# Mutating a minibinder against a RimI-like acetylase

The target is the ribosomal protein S18 acetylase RimI-like enzyme from Bacteroidota.

Target sequence: MNIRKATPDDIIPLSVLFDAYRVFYKKKSDPEAAQNFLKERITQNDSEILVCETAEGILVGFTQLYPLFSSRRMQKLWLLNDLFVDQEYRGQGLSIQLIDRAKQLVGDTNACGMYLETEKSNFIGNALYPRAGFTHNANSNFYEWNASNY

Starting binder sequence: SEEAERIWQRIMQILQELADFFERYDSPEAQEIYERLIGAAAKWIDGKISEETFLEELSALIEEARRLEQ

Folding the sequences together gives this model.
Amino acid sequence: MNIRKATPDDIIPLSVLFDAYRVFYKKKSDPEAAQNFLKERITQNDSEILVCETAEGILVGFTQLYPLFSSRRMQKLWLLNDLFVDQEYRGQGLSIQLIDRAKQLVGDTNACGMYLETEKSNFIGNALYPRAGFTHNANSNFYEWNASNY
Amino acid sequence: SEEAERIWQRIMQILQELADFFERYDSPEAQEIYERLIGAAAKWIDGKISEETFLEELSALIEEARRLEQ
Repeated sequence: MNIRKATPDDIIPLSVLFDAYRVFYKKKSDPEAAQNFLKERITQNDSEILVCETAEGILVGFTQLYPLFSSRRMQKLWLLNDLFVDQEYRGQGLSIQLIDRAKQLVGDTNACGMYLETEKSNFIGNALYPRAGFTHNANSNFYEWNASNY
Repeated sequence: SEEAERIWQRIMQILQELADFFERYDSPEAQEIYERLIGAAAKWIDGKISEETFLEELSALIEEARRLEQ
């Protein structure tokens, strides 16, 4: 397995994984929208996407990180927003390998760390992230405001 | 494969049922089931157990949860 940064040449095969990821989370399949979204992220440099590639060049997993900042630390921070491994490649430690590569990105960008959020019922994710070195923050509230209601 | 997909679909079904159980039942017994669930998931993530063995462990957990709700 080779874990590397995505390039524009990856947009089409990566869009297949991204569409599958969205369907996994109960969204309607829309491959064209997935491709356009990823193209915009890569060309605008709005995110860093790491991919897991087989020896045959097949993309079998990805993670997408969005840049943030910590005002209190005056340092860059990364949001680990997406993590997905193809169903046939799960249970092989690939998600941990993707996270380990993301830690390298944190170091390479002189950021202070990574942050993520996941549902309490995401038991697989909640087993994964502490093993990957994340610390659970039970002391914070998460609040949302949705513009569509306005 | 078709068999692997059936196993995965069953895993997801059990995980949803356990999520519903934890919303209804907050006790030391439920906490033990939760810890064993997390432990089984960790073993599967690490490749220490197969997807089939993971399903077997989850099946035991949901049976215990059902008995607690009697």

All structures and changes in binding here come from a computer model's assessment of predicted interfaces, not from measurement.

## p.Leu15Ile + p.Ala42Thr

Q: In the starting binder, our first template, Leu15 rests against target Phe123 and Ile124, and Ala42 against target Arg131. What happens with isoleucine at 15 and threonine at 42?

A: The modelled interface deteriorates sharply, and the candidate cannot be placed reliably. Both new side chains branch near the backbone, which may suit these helical contact sites poorly.

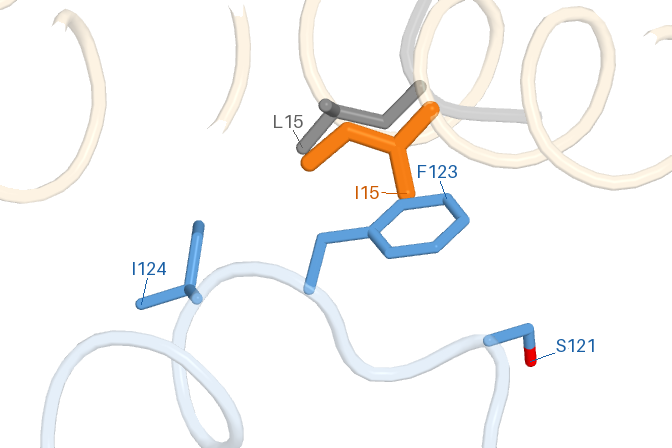
Binder p.Leu15Ile, old side chain in gray and new in orange, with target Ser121, Phe123 and Ile124 in blue. Dashes in these pictures mark polar contacts in a single prediction; a bond that most other predictions lack is treated as absent in the text.

## p.Glu5Arg + p.Ile45Val

Q: Binder Glu5 grazes target Gln87. Binder Ile45 nestles among target Ile96, Ile124, Ala127 and Leu128, and its backbone hydrogen-bonds to that of target Gly93. Do arginine at 5 and valine at 45 matter?

A: Predicted binding is essentially unchanged, so the template stays. Arg5 still grazes Gln87, while Val45 keeps only Leu128. Binder Leu15 loses target Phe123, but binder Asp46 gains packing against target Arg131, perhaps offsetting the losses.

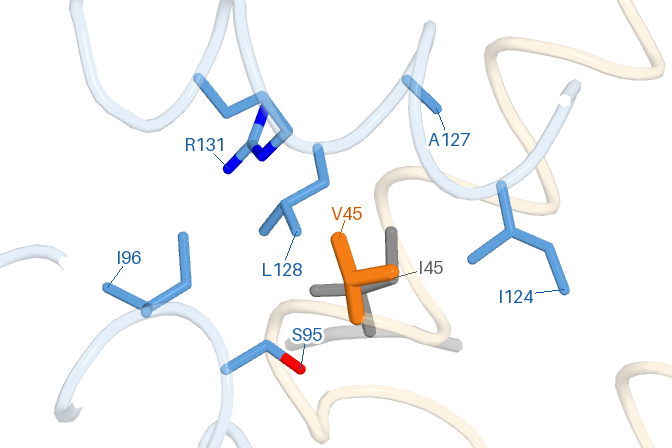
Binder p.Ile45Val with target Ile96, Ile124, Ala127, Leu128 and Arg131.

## p.Trp8Tyr + p.Leu37Tyr

Q: Binder Trp8 lies against target Phe24, Gln87 and Ile124, and binder Leu37 against target Phe123. What if both become tyrosine?

A: This is predicted to diminish binding greatly, and no dependable arrangement emerges. Tyrosine may cover too little at 8 or crowd the contact at 37; the pair cannot tell us which.

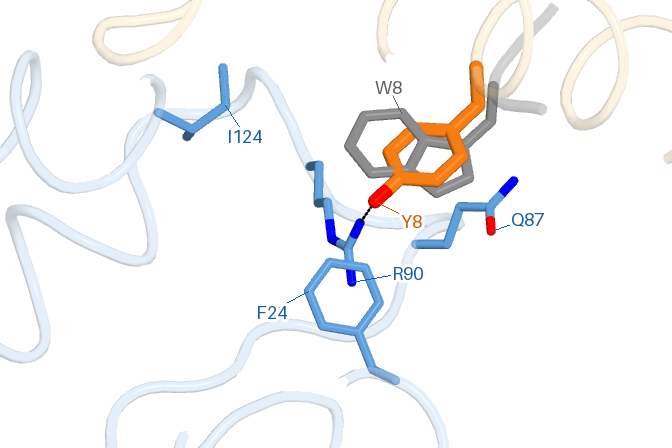
Binder p.Trp8Tyr with target Phe24, Gln87, Arg90 and Ile124.

## p.Met12Ile + p.Ile45Val

Q: Binder Met12 only brushes target Phe24. How does isoleucine fare there, alongside the same shortening of binder Ile45 in its hydrophobic patch?

A: The modelled interface deteriorates. Ile12 makes no consistent contact, while Val45 retains target Leu128 and the backbone bond to target Gly93. Since valine was tolerated earlier, suspicion falls on Ile12, although neither mutation is isolated.

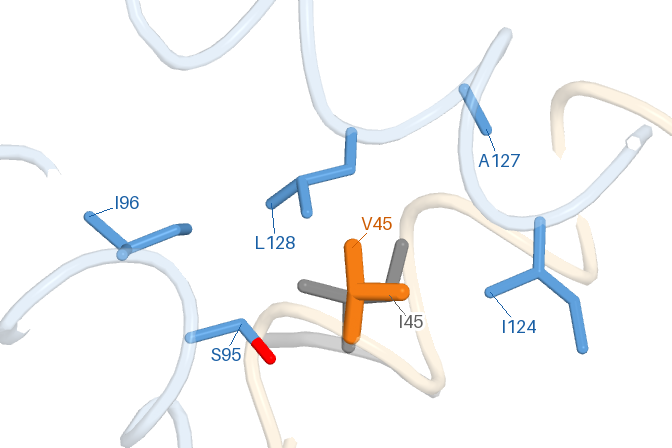
Binder p.Ile45Val with target Ser95, Ile96, Ile124, Ala127 and Leu128.

## p.Ala41Val + p.Gly47Ala

Q: Binder Ala41 just reaches target Phe123, Ile124 and Ala127, and Gly47, in a binder loop, skims target Gly91. What follows from enlarging them to valine and alanine?

A: The pair is predicted to diminish binding. Val41 presses on Ile124 and Ala127, Ala47 stays marginal, and binder Glu5 settles against target Gln87. However, binder Ile45 loses Ile124, so the added bulk may displace existing packing.

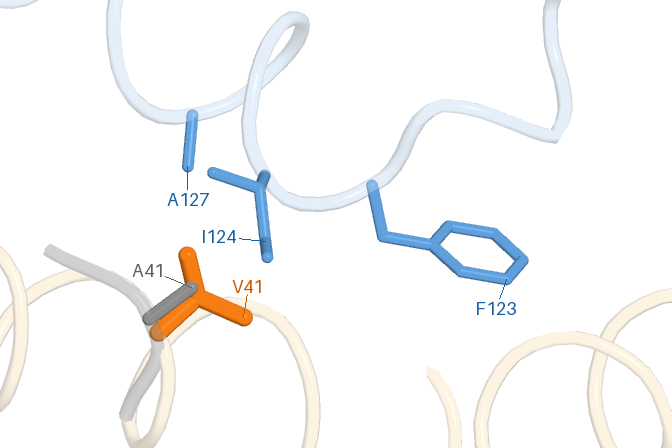
Binder p.Ala41Val with target Phe123, Ile124 and Ala127.

## p.Ile45Tyr + p.Asp46Glu

Q: Binder Ile45 occupies the patch around target Leu128, and neighbouring Asp46 forms a salt bridge with target Arg131. What about tyrosine and glutamate, respectively?

A: The modelled interface deteriorates severely, leaving the binder's placement uncertain. Glutamate preserves the charge, so the likelier cause is a ring too large for position 45.

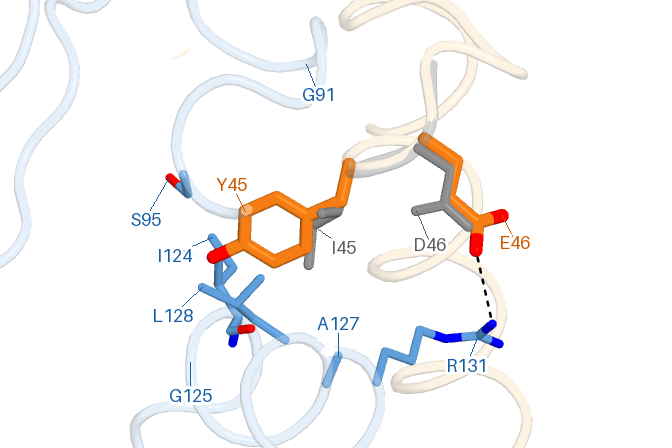
Binder p.Ile45Tyr + p.Asp46Glu with target Gly91, Ile124, Ala127, Leu128 and Arg131.

## p.Ala19Met + p.Gly47Thr

Q: Binder Ala19 sits against target Phe123, while binder Gly47 lightly touches target Gly91. What do methionine at 19 and threonine at 47 do?

A: They are predicted to diminish binding steeply, with no trustworthy complex to inspect. Methionine may lack room beside Phe123, or the loop may need glycine's flexibility.

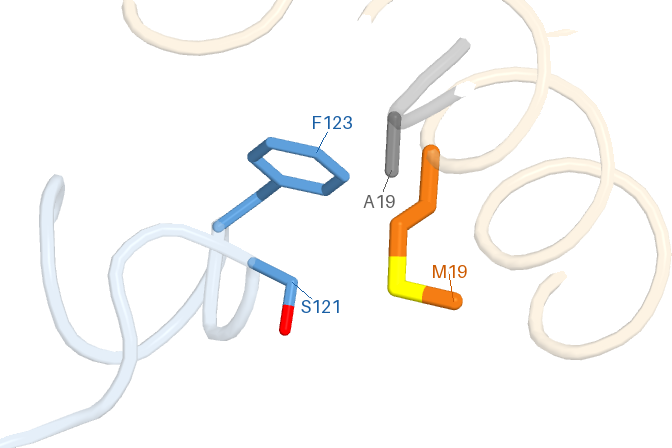
Binder p.Ala19Met with target Ser121 and Phe123.

## p.Ser1Lys + p.Trp44Leu

Q: Binder Ser1 has a glancing contact with target Glu88, and binder Trp44 covers target Arg90, Gly91 and Ile124. Where do lysine at 1 and leucine at 44 leave us?

A: The modelled interface deteriorates. Lys1 gains a salt bridge to Glu88, but Leu44 scarcely reaches Gly91 and Ile124, and binder Ile45 loses target Ile96 and its bond to target Gly93. The terminal salt bridge apparently cannot make up for the changes around position 44.

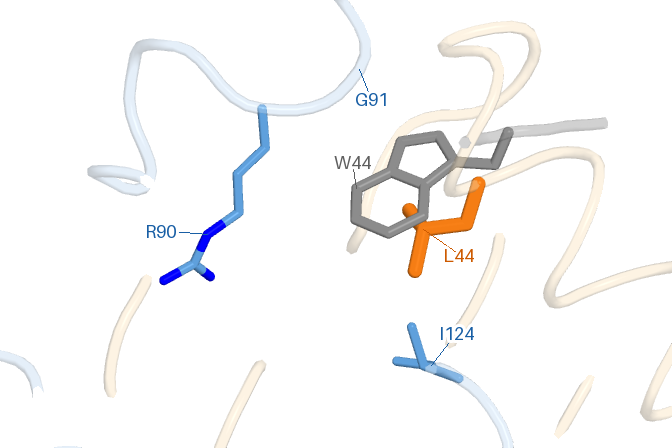
Binder p.Trp44Leu with target Arg90, Gly91 and Ile124.

## p.Ile38Leu + p.Ile45Leu

Q: Binder Ile38 meets target Phe123 and Ala127, while binder Ile45 meets target Ile96, Ile124, Ala127 and Leu128. Does swapping both for their isomer, leucine, make a difference?

A: The swap is predicted to diminish binding. Leu38 keeps the same partners, but Leu45 loses Ile96. Side-chain shape seems to matter even when size is conserved.

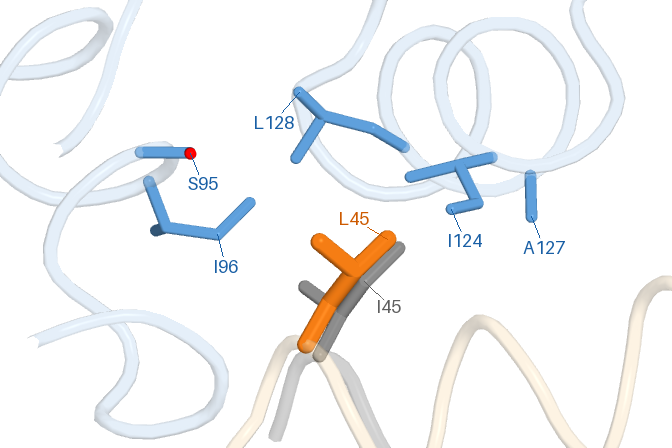
Binder p.Ile45Leu with target Ile96, Ile124, Ala127 and Leu128.

## p.Ala4Met + p.Asp46Glu

Q: Binder Ala4 brushes target Gln87, and binder Asp46 pairs with target Arg131. What comes of lengthening them to methionine and glutamate?

A: The modelled interface improves, and this candidate becomes the template. Met4 lightly touches target Gln87 and Glu88, and Glu46 keeps the salt bridge. Extra reach may ease that bridge's geometry, but the contacts change too little to credit either mutation.

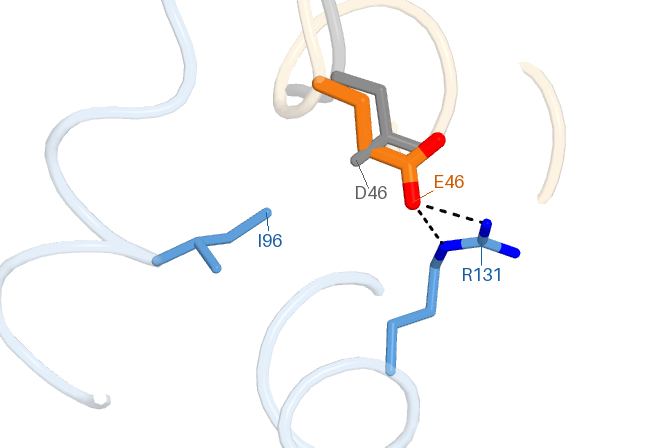
Binder p.Asp46Glu with target Ile96 and Arg131.

## p.Ile45Pro + p.Lys48Asp

Q: In this template, Ile45 retains its hydrophobic partners and its bond to target Gly93, while Lys48 has no persistent target contact. How do proline at 45 and aspartate at 48 fare?

A: They are predicted to diminish binding drastically. The binder docks differently, with Pro45 against target Pro130 and His136, and Asp48 unengaged. Proline lacks a backbone amide hydrogen and may distort the end of the second helix.

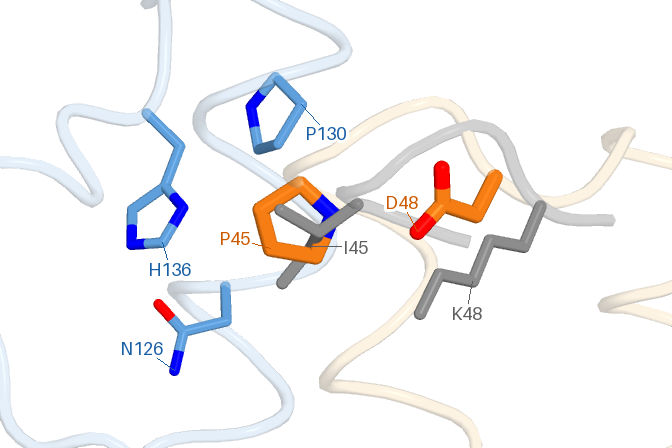
Binder p.Ile45Pro + p.Lys48Asp, the old binder laid onto the new pose, with target Asn126, Pro130 and His136.

## p.Ser1Tyr + p.Ile38Tyr

Q: The backbone of binder Ser1 now hydrogen-bonds to target Glu88, and binder Ile38 leans on target Ala127. What does tyrosine do at both sites?

A: The modelled interface deteriorates greatly. Tyr1 loses hold of the target, while Tyr38 touches target Asn126 as well as Ala127. The lost hydrogen bond or an awkwardly rigid ring at 38 could be responsible.

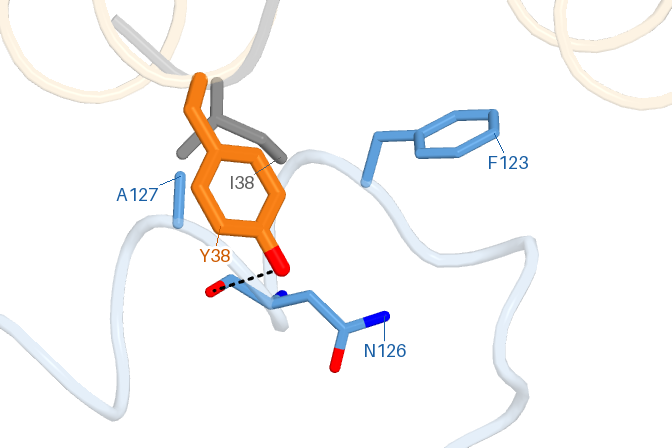
Binder p.Ile38Tyr with target Phe123, Asn126 and Ala127.

## p.Leu15Met + p.Phe22Tyr

Q: Binder Leu15 and Phe22 both contact target Phe123, and Leu15 also meets target Ile124. What if they become methionine and tyrosine?

A: The mutations are predicted to diminish binding. Both residues keep their partners, so the contacts do not explain the decline.

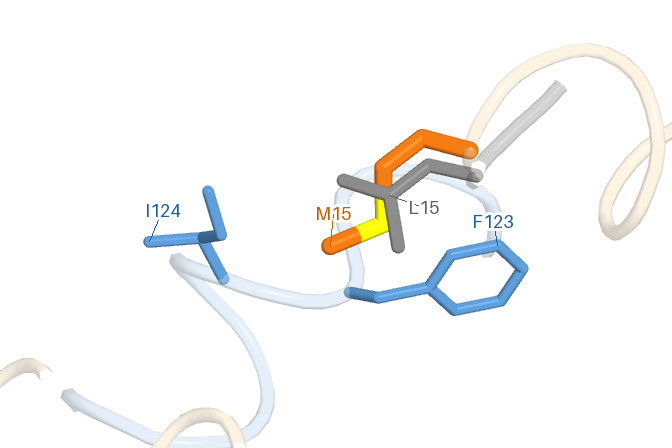
Binder p.Leu15Met with target Phe123 and Ile124.

## p.Met12Val + p.Ile45His

Q: Binder Met12 now rests on target Phe24, and binder Ile45 remains in the patch around target Leu128. What should we expect from valine at 12 and histidine at 45?

A: The modelled interface deteriorates sharply, and no binding mode is convincing. Valine may fall short of Phe24, and histidine's polar ring probably suits the hydrophobic patch poorly.

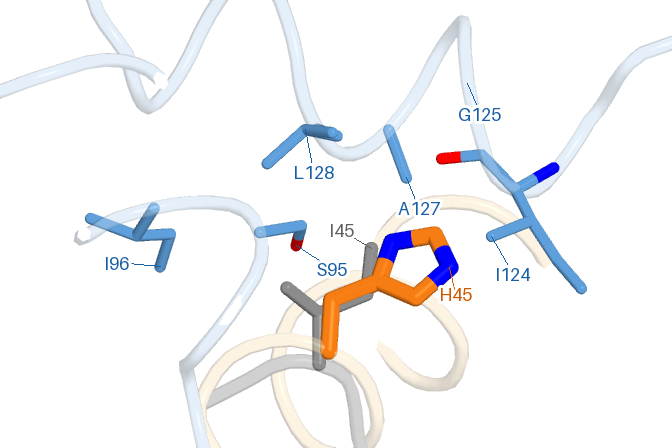
Binder p.Ile45His, laid onto the earlier design's pose, with target Ile96, Ile124, Ala127 and Leu128.

## p.Ala19Ser + p.Ile45Val

Q: Binder Ala19 adjoins target Phe123, and binder Ile45 still meets target Ile96, Ile124, Ala127 and Leu128. How does serine at 19 combine with valine at 45?

A: The combination is predicted to boost binding and becomes the template. Ser19 keeps Phe123, Val45 keeps Leu128 and the bond to target Gly93, and binder Glu46 picks up Ile96. Glutamate, absent from the earlier Val45 candidates, may cover surface that valine vacates, though serine could also be responsible.

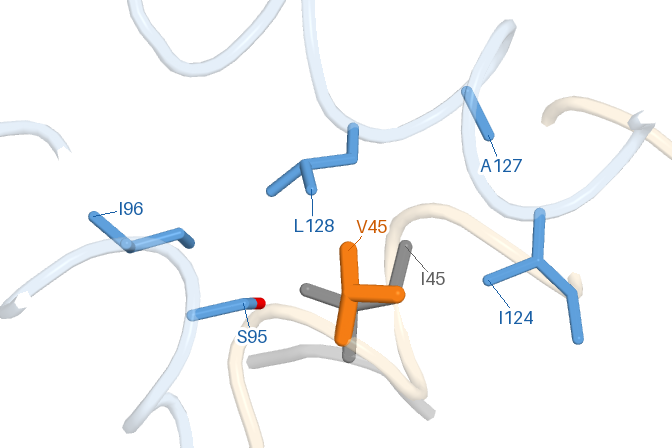
Binder p.Ile45Val with target Ile96, Ile124, Ala127 and Leu128.

## p.Ile38Met + p.Trp44Gln

Q: Binder Ile38 contacts target Phe123 and Ala127, and binder Trp44 spans target Arg90, Gly91 and Ile124. What happens with methionine at 38 and glutamine at 44?

A: The modelled interface improves, and both mutations are kept. Met38 adds target Asn126, while Gln44 only brushes tryptophan's former partners. Binder Ser1 gains a hydrogen bond to target Glu88, and binder Met4 and Glu51 settle against target Gln87 and Arg90, respectively. In exchange, binder Trp8 loses target Phe24, Val45 its bond to target Gly93, and Glu46 its contact with target Ile96. Flexible methionine and a small resettling of the interface may together outweigh those losses.

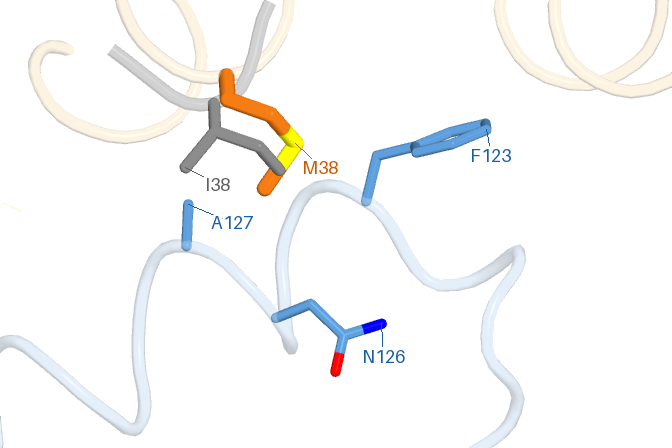
Binder p.Ile38Met with target Phe123, Asn126 and Ala127.

## The resulting design

The best design carries p.Ala4Met + p.Ala19Ser + p.Ile38Met + p.Trp44Gln + p.Ile45Val + p.Asp46Glu. Its interface is confidently modelled, and together the mutations are predicted to boost binding greatly over the start.

Final binder sequence: SEEMERIWQRIMQILQELSDFFERYDSPEAQEIYERLMGAAAKQVEGKISEETFLEELSALIEEARRLEQ

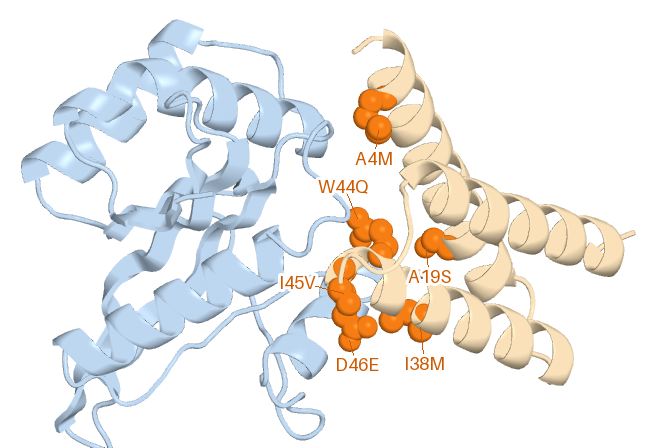
The final complex, target in pale blue and binder in pale orange, with side chains that differ from the start as orange spheres.

## What this target wants from a binder

The predictions favor a largely hydrophobic face around target Phe123 and Ile124, supplied by binder Trp8, Leu15, Phe22, Tyr34, Leu37, Met38 and Phe54. They favor a small residue at binder position 19, flexible methionine at 12 and 38, and valine or isoleucine at 45 against target Leu128.

At the edges, the favored design pairs binder Glu46 with target Arg131, and hydrogen-bonds binder Ser1 to target Glu88 and binder Glu51 to the backbone of target Gly91. Binder Met4 lies along target Gln87 and Glu88. Binder position 44 need not be aromatic, at least with glutamine there and methionine at 38.

The predictions disfavor candidates with tyrosine, histidine or proline at binder position 45, tyrosine at 8, 37 or 38, a long side chain at 19, added bulk at 41, 42 or 47, or a replacement for Leu15. Because every candidate carries two mutations, these preferences describe combinations, and as valine at 45 shows, the same mutation can fare differently in different company.